Biochemist: The target is a ferrous iron transporter FeoA-like domain-containing protein, with this sequence: MSALQPSRSYRITGYSPAISNGYRQRLFSMGLLPGAALRVVRIAPLGDPIQVETRQTSLALRRKDLALLTLVPLD

The starting design is a 92-residue minibinder: MKIIVMTVEEAKELVKKLVELGKNEGDRLEKIVLIPKPDGIYPVKNVTADEAIDTLDKSDEVWLAIVFAKSGLEYWIYLKNGIVTVYIERSQ

Predicted starting complex, target first:
């Protein structure tokens, strides 16, 4: 996974094989699922938390939580 | 990046001063963002100054981001166990 950058958008293509079923379901329920786009809005000074924005909501999560998503950049 | 450690009371006064400063049309306060905890996945919400101050009184741990529209200046206020750390950054 490439380093995430503020103001960049990404498409979620999948979940890491390391993800637990429970955590995958939580991400899914929050709109973080394959096919969805997300934009990195801002990154807190210490690298966590990270604010992301989907079509439907704005979320805060840790960098390691984003690492459980397979992301490709959008132009 | 500047880092300043202060008390909860000083942080509440900082919020009030930033809100007043942000009435300047040259660099208006865009939003105050509440991030409830750094250790999970949570909805982010925009809050009023009064809500931010109330949160500083009532929380054990929270992040606030105070964002200015023109300069890109961001004040990150981190409260943990009665100690506030303020990080001042400017986005590019």
């Amino acid at each position: 996974m490439s380093a995430l950058q503020p103001s960049r958008s990404y498409r979620i293509t999948g979940y890491s094989p390391a993800i637990s079923n429970g955590y995958r379901q939580r991400l899914f329920s929050m709109g973080l699922l394959p096919g969805a786009a997300l934009r990195v809005v801002r990154i807190a000074p210490l690298g966590d938390p990270i604010q992301v924005e989907t079509r439907q909501t704005s979320l805060a999560l840790r960098r390691k939580d984003l690492a459980l998503l397979t992301l490709v950049p959008l132009d | 990046m500047k880092i300043i450690v202060m008390t909860v009371e000083e942080a509440k006064e900082l919020v009030k001063k930033l809100v007043e400063l942000g009435k300047n049309e040259g660099d208006r306060l865009e939003k105050i963002v509440l991030i409830p905890k750094p250790d999970g996945i949570y909805p982010v919400k925009n809050v009023t100054a009064d809500e931010a101050i109330d949160t500083l009184d009532k929380s054990d741990e929270v992040w606030l981001a105070i964002v200015f529209a023109k300069s890109g200046l961001e004040y990150w206020i981190y409260l943990k166990n009665g100690i506030v750390t303020v990080y001042i950054e400017r986005s590019q």

How does it sit on the target?

Structural biologist: The structures and the effects on binding are all computed, not measured. The binder's Ile41 lies against the target's Leu27, Met30, Leu59 and Leu61, while its Tyr42 and Val44 form backbone hydrogen bonds with Ala60 and Ser58 on a target strand. The binder's Trp63, Trp76 and Tyr87 gather around Pro45 in a target loop.

Biochemist: The first trial puts isoleucine in place of the binder's Val67. What happens?

Structural biologist: Predicted binding is essentially unchanged. Valine, on the fourth strand, only grazes the target's Arg42, and the longer isoleucine rests against it. That closer contact brings no evident benefit, so the starting design remains the current lead.

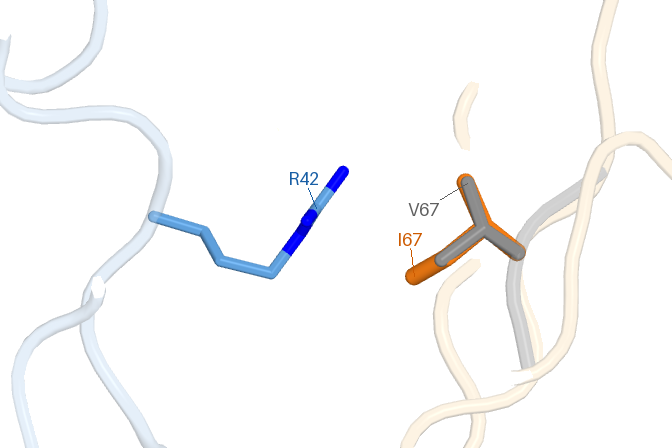
Isoleucine (orange) in place of the binder's Val67 (gray), with the target's Arg42 in blue. Here and below, any dashes link polar atoms that lie close in one sampled model; the text goes by what most predictions agree on, which may be fewer bonds.

Biochemist: And lysine in place of Ala69?

Structural biologist: The complex is predicted to be about as stable as before. Neither residue makes steady contact with the target from this loop, which probably explains why the added charge matters so little. Alanine stays.

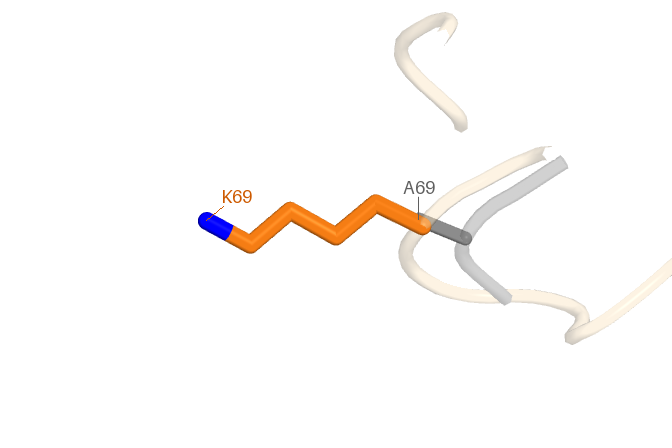
Lysine in place of the binder's Ala69, with no target residue near enough to show.

Biochemist: What about threonine in place of Asp57?

Structural biologist: That is also predicted to be neutral, and it is not kept. The mutation removes a negative charge from the binder's second helix, where neither side chain engages the target consistently.

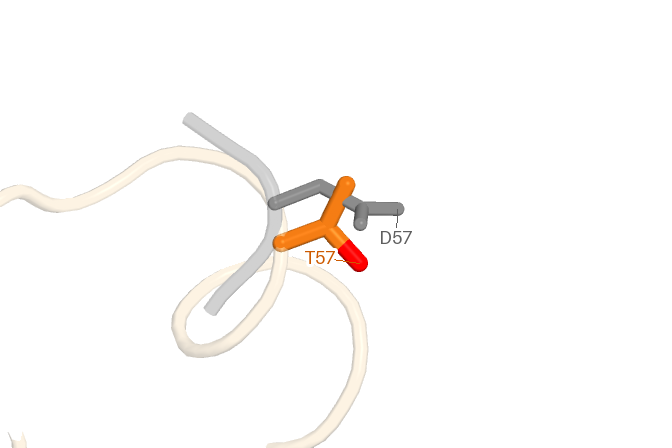
Threonine in place of the binder's Asp57, with no target residue close by.

Biochemist: How does alanine in place of Pro43 fare?

Structural biologist: It leaves predicted binding about level. The loop proline leans on the target's Met30, whereas alanine just brushes Ser58 and Leu59. Elsewhere, the binder's Ile41 picks up the target's Tyr23, and the binder's Met1 leaves the target's Pro45. These changes may offset one another, and the current lead stands.

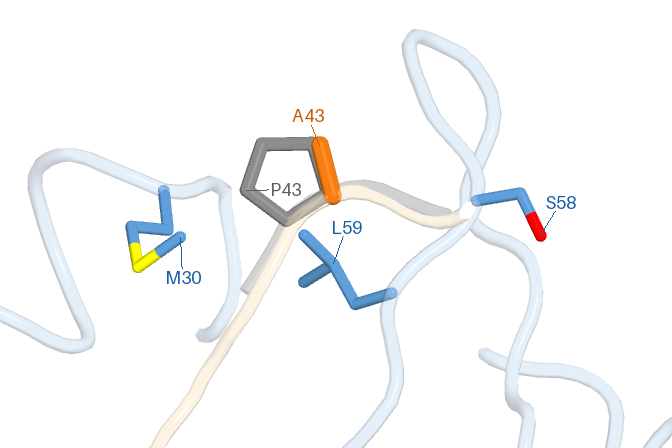
Alanine in place of the binder's Pro43, with the target's Met30, Ser58 and Leu59.

Biochemist: What does aspartate in place of Glu89 do?

Structural biologist: It makes no appreciable difference to predicted stability. Glutamate, on the sixth strand, only just reaches the target's Ile43 and Pro45, and the shorter aspartate has no lasting contact. The acid seems to contribute little beside these nonpolar residues. The mutation is not carried forward.

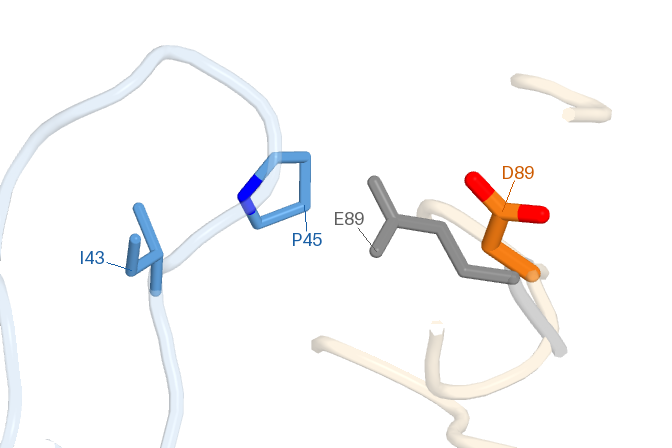
Aspartate in place of the binder's Glu89, with the target's Ile43 and Pro45.

Biochemist: And serine in place of Tyr87?

Structural biologist: This is predicted to destabilize the complex. From the sixth strand, tyrosine covers the target's Pro45 and Leu46, but serine reaches only Pro45. A small polar group is probably a poor substitute for a ring on this hydrophobic loop. The binder's Ile41 gains contact with the target's Tyr23 without making up the loss, so tyrosine stays.

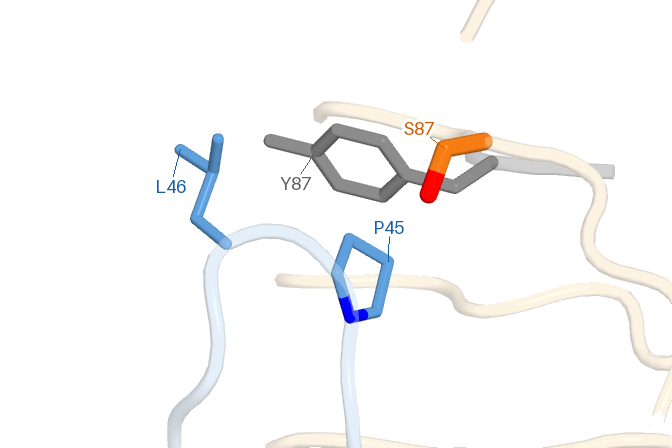
Serine in place of the binder's Tyr87, with the target's Pro45 and Leu46.

Biochemist: What about arginine in place of Tyr87?

Structural biologist: Arginine is predicted to diminish binding too, and is set aside. It touches the target's Pro45 and Leu46 as tyrosine does, so the contacts alone don't explain the result. Taken with serine, it suggests that reach is not enough and that this patch prefers an uncharged aromatic surface.

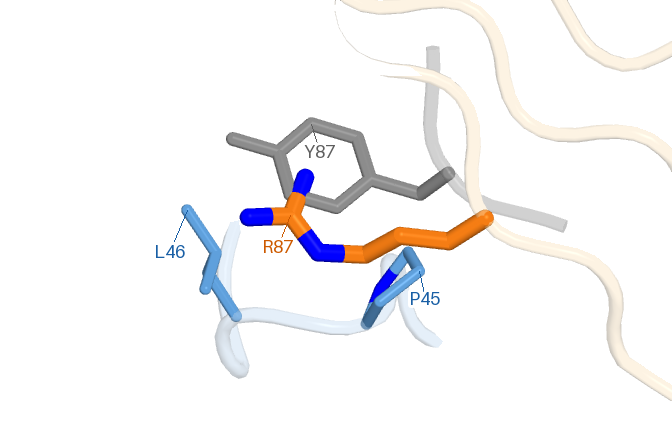
Arginine in place of the binder's Tyr87, beside the target's Pro45 and Leu46.

Biochemist: What comes of phenylalanine in place of Lys31?

Structural biologist: It is predicted to boost binding greatly, and this design becomes the current lead. Lysine, on the second strand, holds a positive charge near the target's Arg42. Phenylalanine has no steady target contact, so I infer that relief of charge repulsion contributes.

The interface also shifts. The binder's Leu34, Ile41 and Tyr42 gain contacts with the target's Ala60, Tyr23 and Pro49, respectively. Meanwhile, the binder's Ile35 leaves the target's Pro49, its Val44 loses the backbone hydrogen bond to the target's Ser58, and its Glu74 loses a salt bridge to the target's Arg42. The trial cannot separate charge removal from this rearrangement.

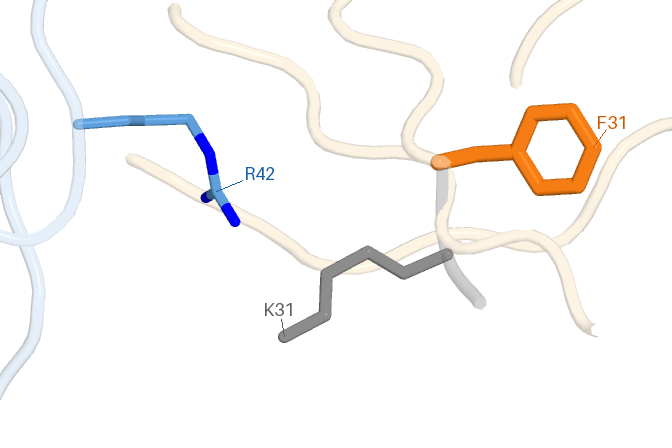
Phenylalanine in place of the binder's Lys31, with the target's Arg42.

Biochemist: With Phe31 carried forward, what does methionine in place of Glu89 do?

Structural biologist: The mutation is predicted to stabilize the complex, and it joins Phe31 in the current lead. Where glutamate skims the target's Ile43 and Pro45, methionine settles against Pro45. A flexible nonpolar side chain plausibly suits the proline ring better than either glutamate or aspartate does.

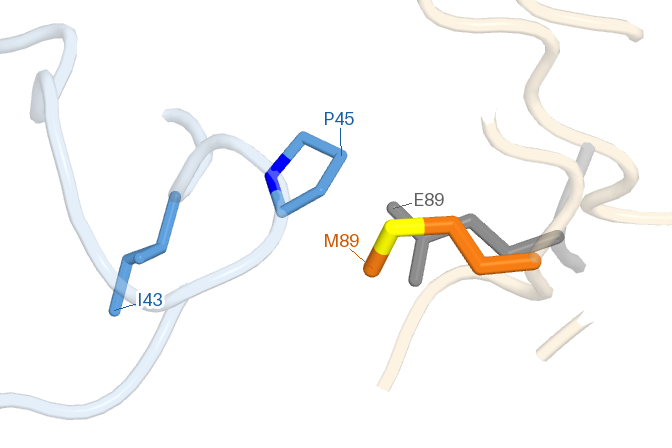
Methionine in place of the binder's Glu89, with the target's Ile43 and Pro45.

Biochemist: How about alanine in place of Trp76?

Structural biologist: That is predicted to destabilize the complex severely. Tryptophan, on the fifth strand, spans the target's Arg42, Ile43, Ala44 and Pro45, while alanine retains only Pro45. The binder's Trp63 gains the target's Ala44, and its Glu74 recovers the salt bridge to the target's Arg42, but these apparently cannot replace the broad indole ring. Tryptophan is retained.

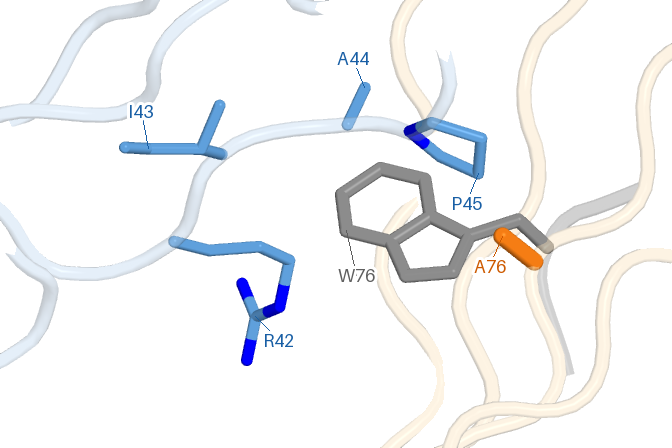
Alanine in place of the binder's Trp76, with the target's Arg42, Ile43, Ala44 and Pro45.

Biochemist: And aspartate in place of the binder's Tyr42?

Structural biologist: Binding is predicted to diminish, so the current lead holds. This loop tyrosine lies against the target's Pro49, Ala60 and Arg62. Aspartate keeps the contact and backbone hydrogen bond with Ala60 but gives up Pro49 and Arg62. An acid might in principle pair with that arginine, yet no salt bridge appears, and the lost ring contacts are the likely cost.

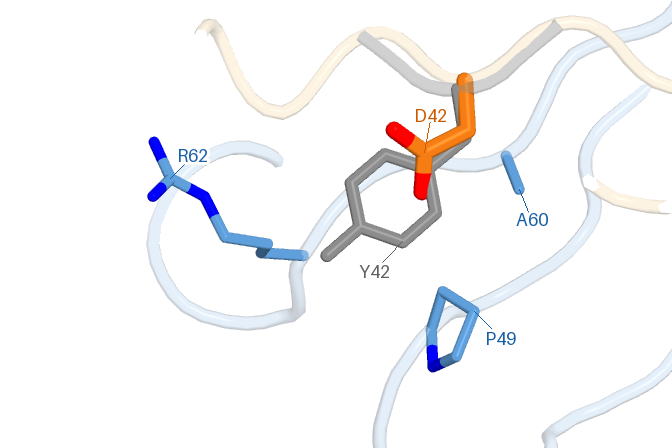
Aspartate in place of the binder's Tyr42, with the target's Pro49, Ala60 and Arg62.

Biochemist: What happens with alanine in place of Val44?

Structural biologist: It is predicted to diminish binding sharply and is not adopted. Valine, on the third strand, fits against the target's Gln51, Ser58, Leu59 and Ala60. Alanine loses Ala60 but keeps the rest, and even restores the backbone hydrogen bond to Ser58. That is a modest change in contacts for so large an effect, though valine's branches may fill space that a methyl group leaves empty.

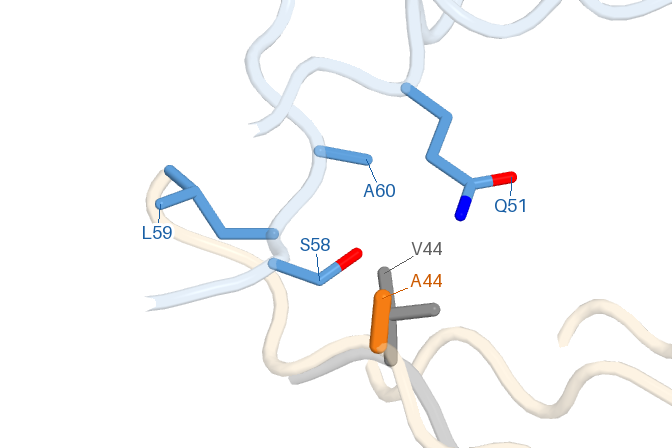
Alanine in place of the binder's Val44, with the target's Gln51, Ser58, Leu59 and Ala60.

Biochemist: What about alanine in place of Gly40?

Structural biologist: The prediction is a strongly destabilized complex, so glycine stays. In its loop, glycine lightly touches the target's Tyr23, Ala60, Leu61, Arg62 and Asp65. Alanine presses on Arg62, and the binder's Met1 regains the target's Pro45, neither of which obviously accounts for the loss. The methyl group may crowd a close approach, or the loop may need a backbone shape that glycine adopts more easily.

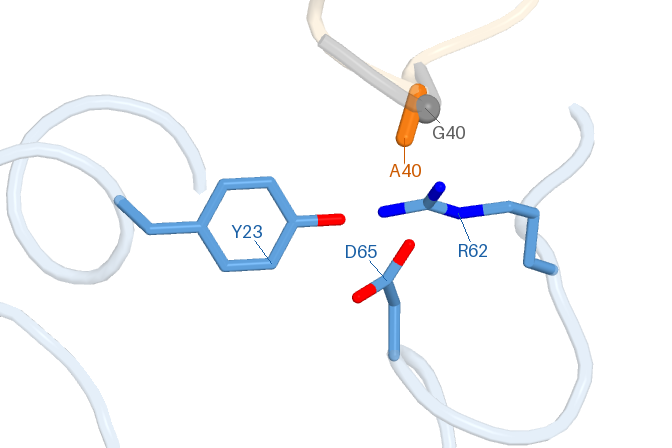
Alanine in place of the binder's Gly40, with the target's Tyr23, Arg62 and Asp65.

Biochemist: How does lysine in place of Ala69 fare on the current lead?

Structural biologist: Once again, predicted binding hardly moves. Even with Phe31 and Met89 in the binder, neither residue at this loop position holds a contact with the target, and the mutation is left out.

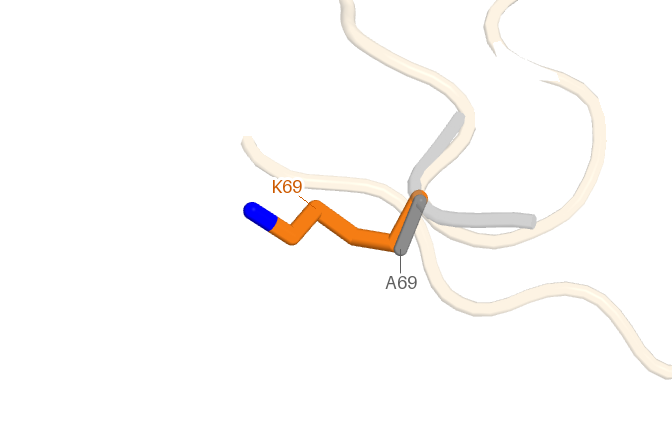
Lysine in place of the binder's Ala69, with no target residue in range.

Biochemist: And arginine in place of the binder's Tyr42?

Structural biologist: This mutation is predicted to destabilize the complex greatly, and tyrosine remains. The backbone hydrogen bond with the target's Ala60 survives, but the packing against Pro49, Ala60 and Arg62 disappears. The binder's Leu34 gains the target's Pro49, and its Pro38 and Ile41 make backbone hydrogen bonds to the target's Arg62 and Arg26, respectively, without compensating. Since both charged replacements do worse, losing the ring is probably the shared problem, and a positive charge near the target's Arg62 may add to it.

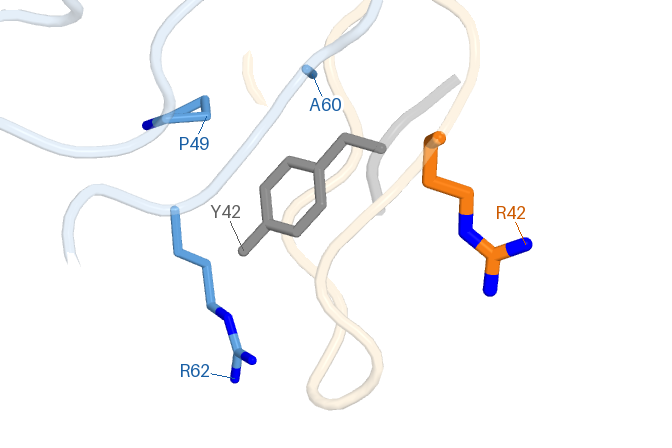
Arginine in place of the binder's Tyr42, with the target's Pro49, Ala60 and Arg62.

Biochemist: What does lysine in place of Ile41 do?

Structural biologist: It is predicted to diminish binding by a wide margin and is not kept. In the current lead, this loop isoleucine nestles among the target's helical Tyr23, Arg26 and Met30 and its strand residue Leu61. The lysine variant cannot be placed reliably on the target, so its contacts are unknown. A reasonable inference is that a largely hydrophobic site bordered by arginine tolerates a positive charge poorly.

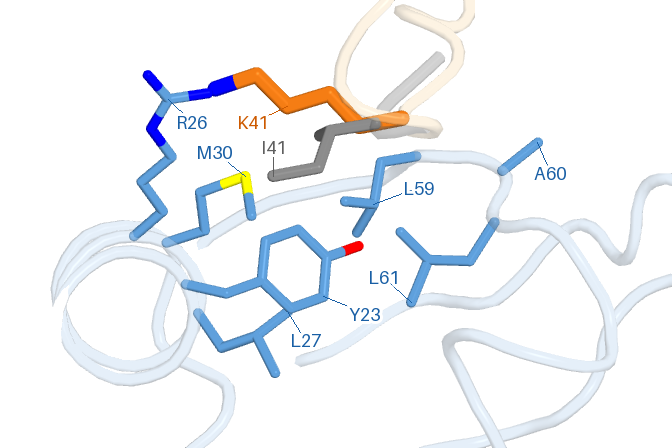
Lysine in place of the binder's Ile41, with target residues including Tyr23, Arg26, Met30 and Leu61.

Biochemist: Which design comes out best overall?

Structural biologist: The one with phenylalanine in place of Lys31 and methionine in place of Glu89. Together, these mutations are predicted to boost binding greatly over the start, and the interface is modelled with confidence. Its sequence is: MKIIVMTVEEAKELVKKLVELGKNEGDRLEFIVLIPKPDGIYPVKNVTADEAIDTLDKSDEVWLAIVFAKSGLEYWIYLKNGIVTVYIMRSQ

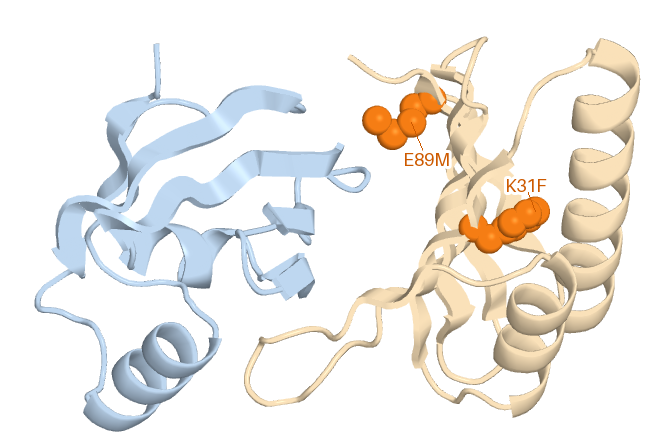
The final complex, with the target in pale blue, the binder in pale orange, and the binder's Phe31 and Met89 side chains as orange spheres.

Biochemist: So what does this target want from a binder?

Structural biologist: The predictions favor close, largely nonpolar packing. Against the target's helix and the strand around its Ala60, they favor a binder with glycine at 40, a hydrophobic isoleucine at 41, an aromatic tyrosine at 42 and a branched valine at 44. Around the target's Pro45, they favor the broad rings of the binder's Trp76 and Tyr87, with a nonpolar methionine at 89. The binder's Trp63 also sits there, and its Asp39 forms a salt bridge with the target's Arg26, but no trial tests either.

The predictions argue against a lysine at binder position 31, near the target's Arg42, and against charges at 41, 42 or 87, smaller side chains at 44, 76 or 87, and added bulk at 40. The mutations tried at 43, 57, 67 and 69 make little difference. In these models, a hydrogen bond or salt bridge gained does not repay the loss of a well-fitted hydrophobic side chain.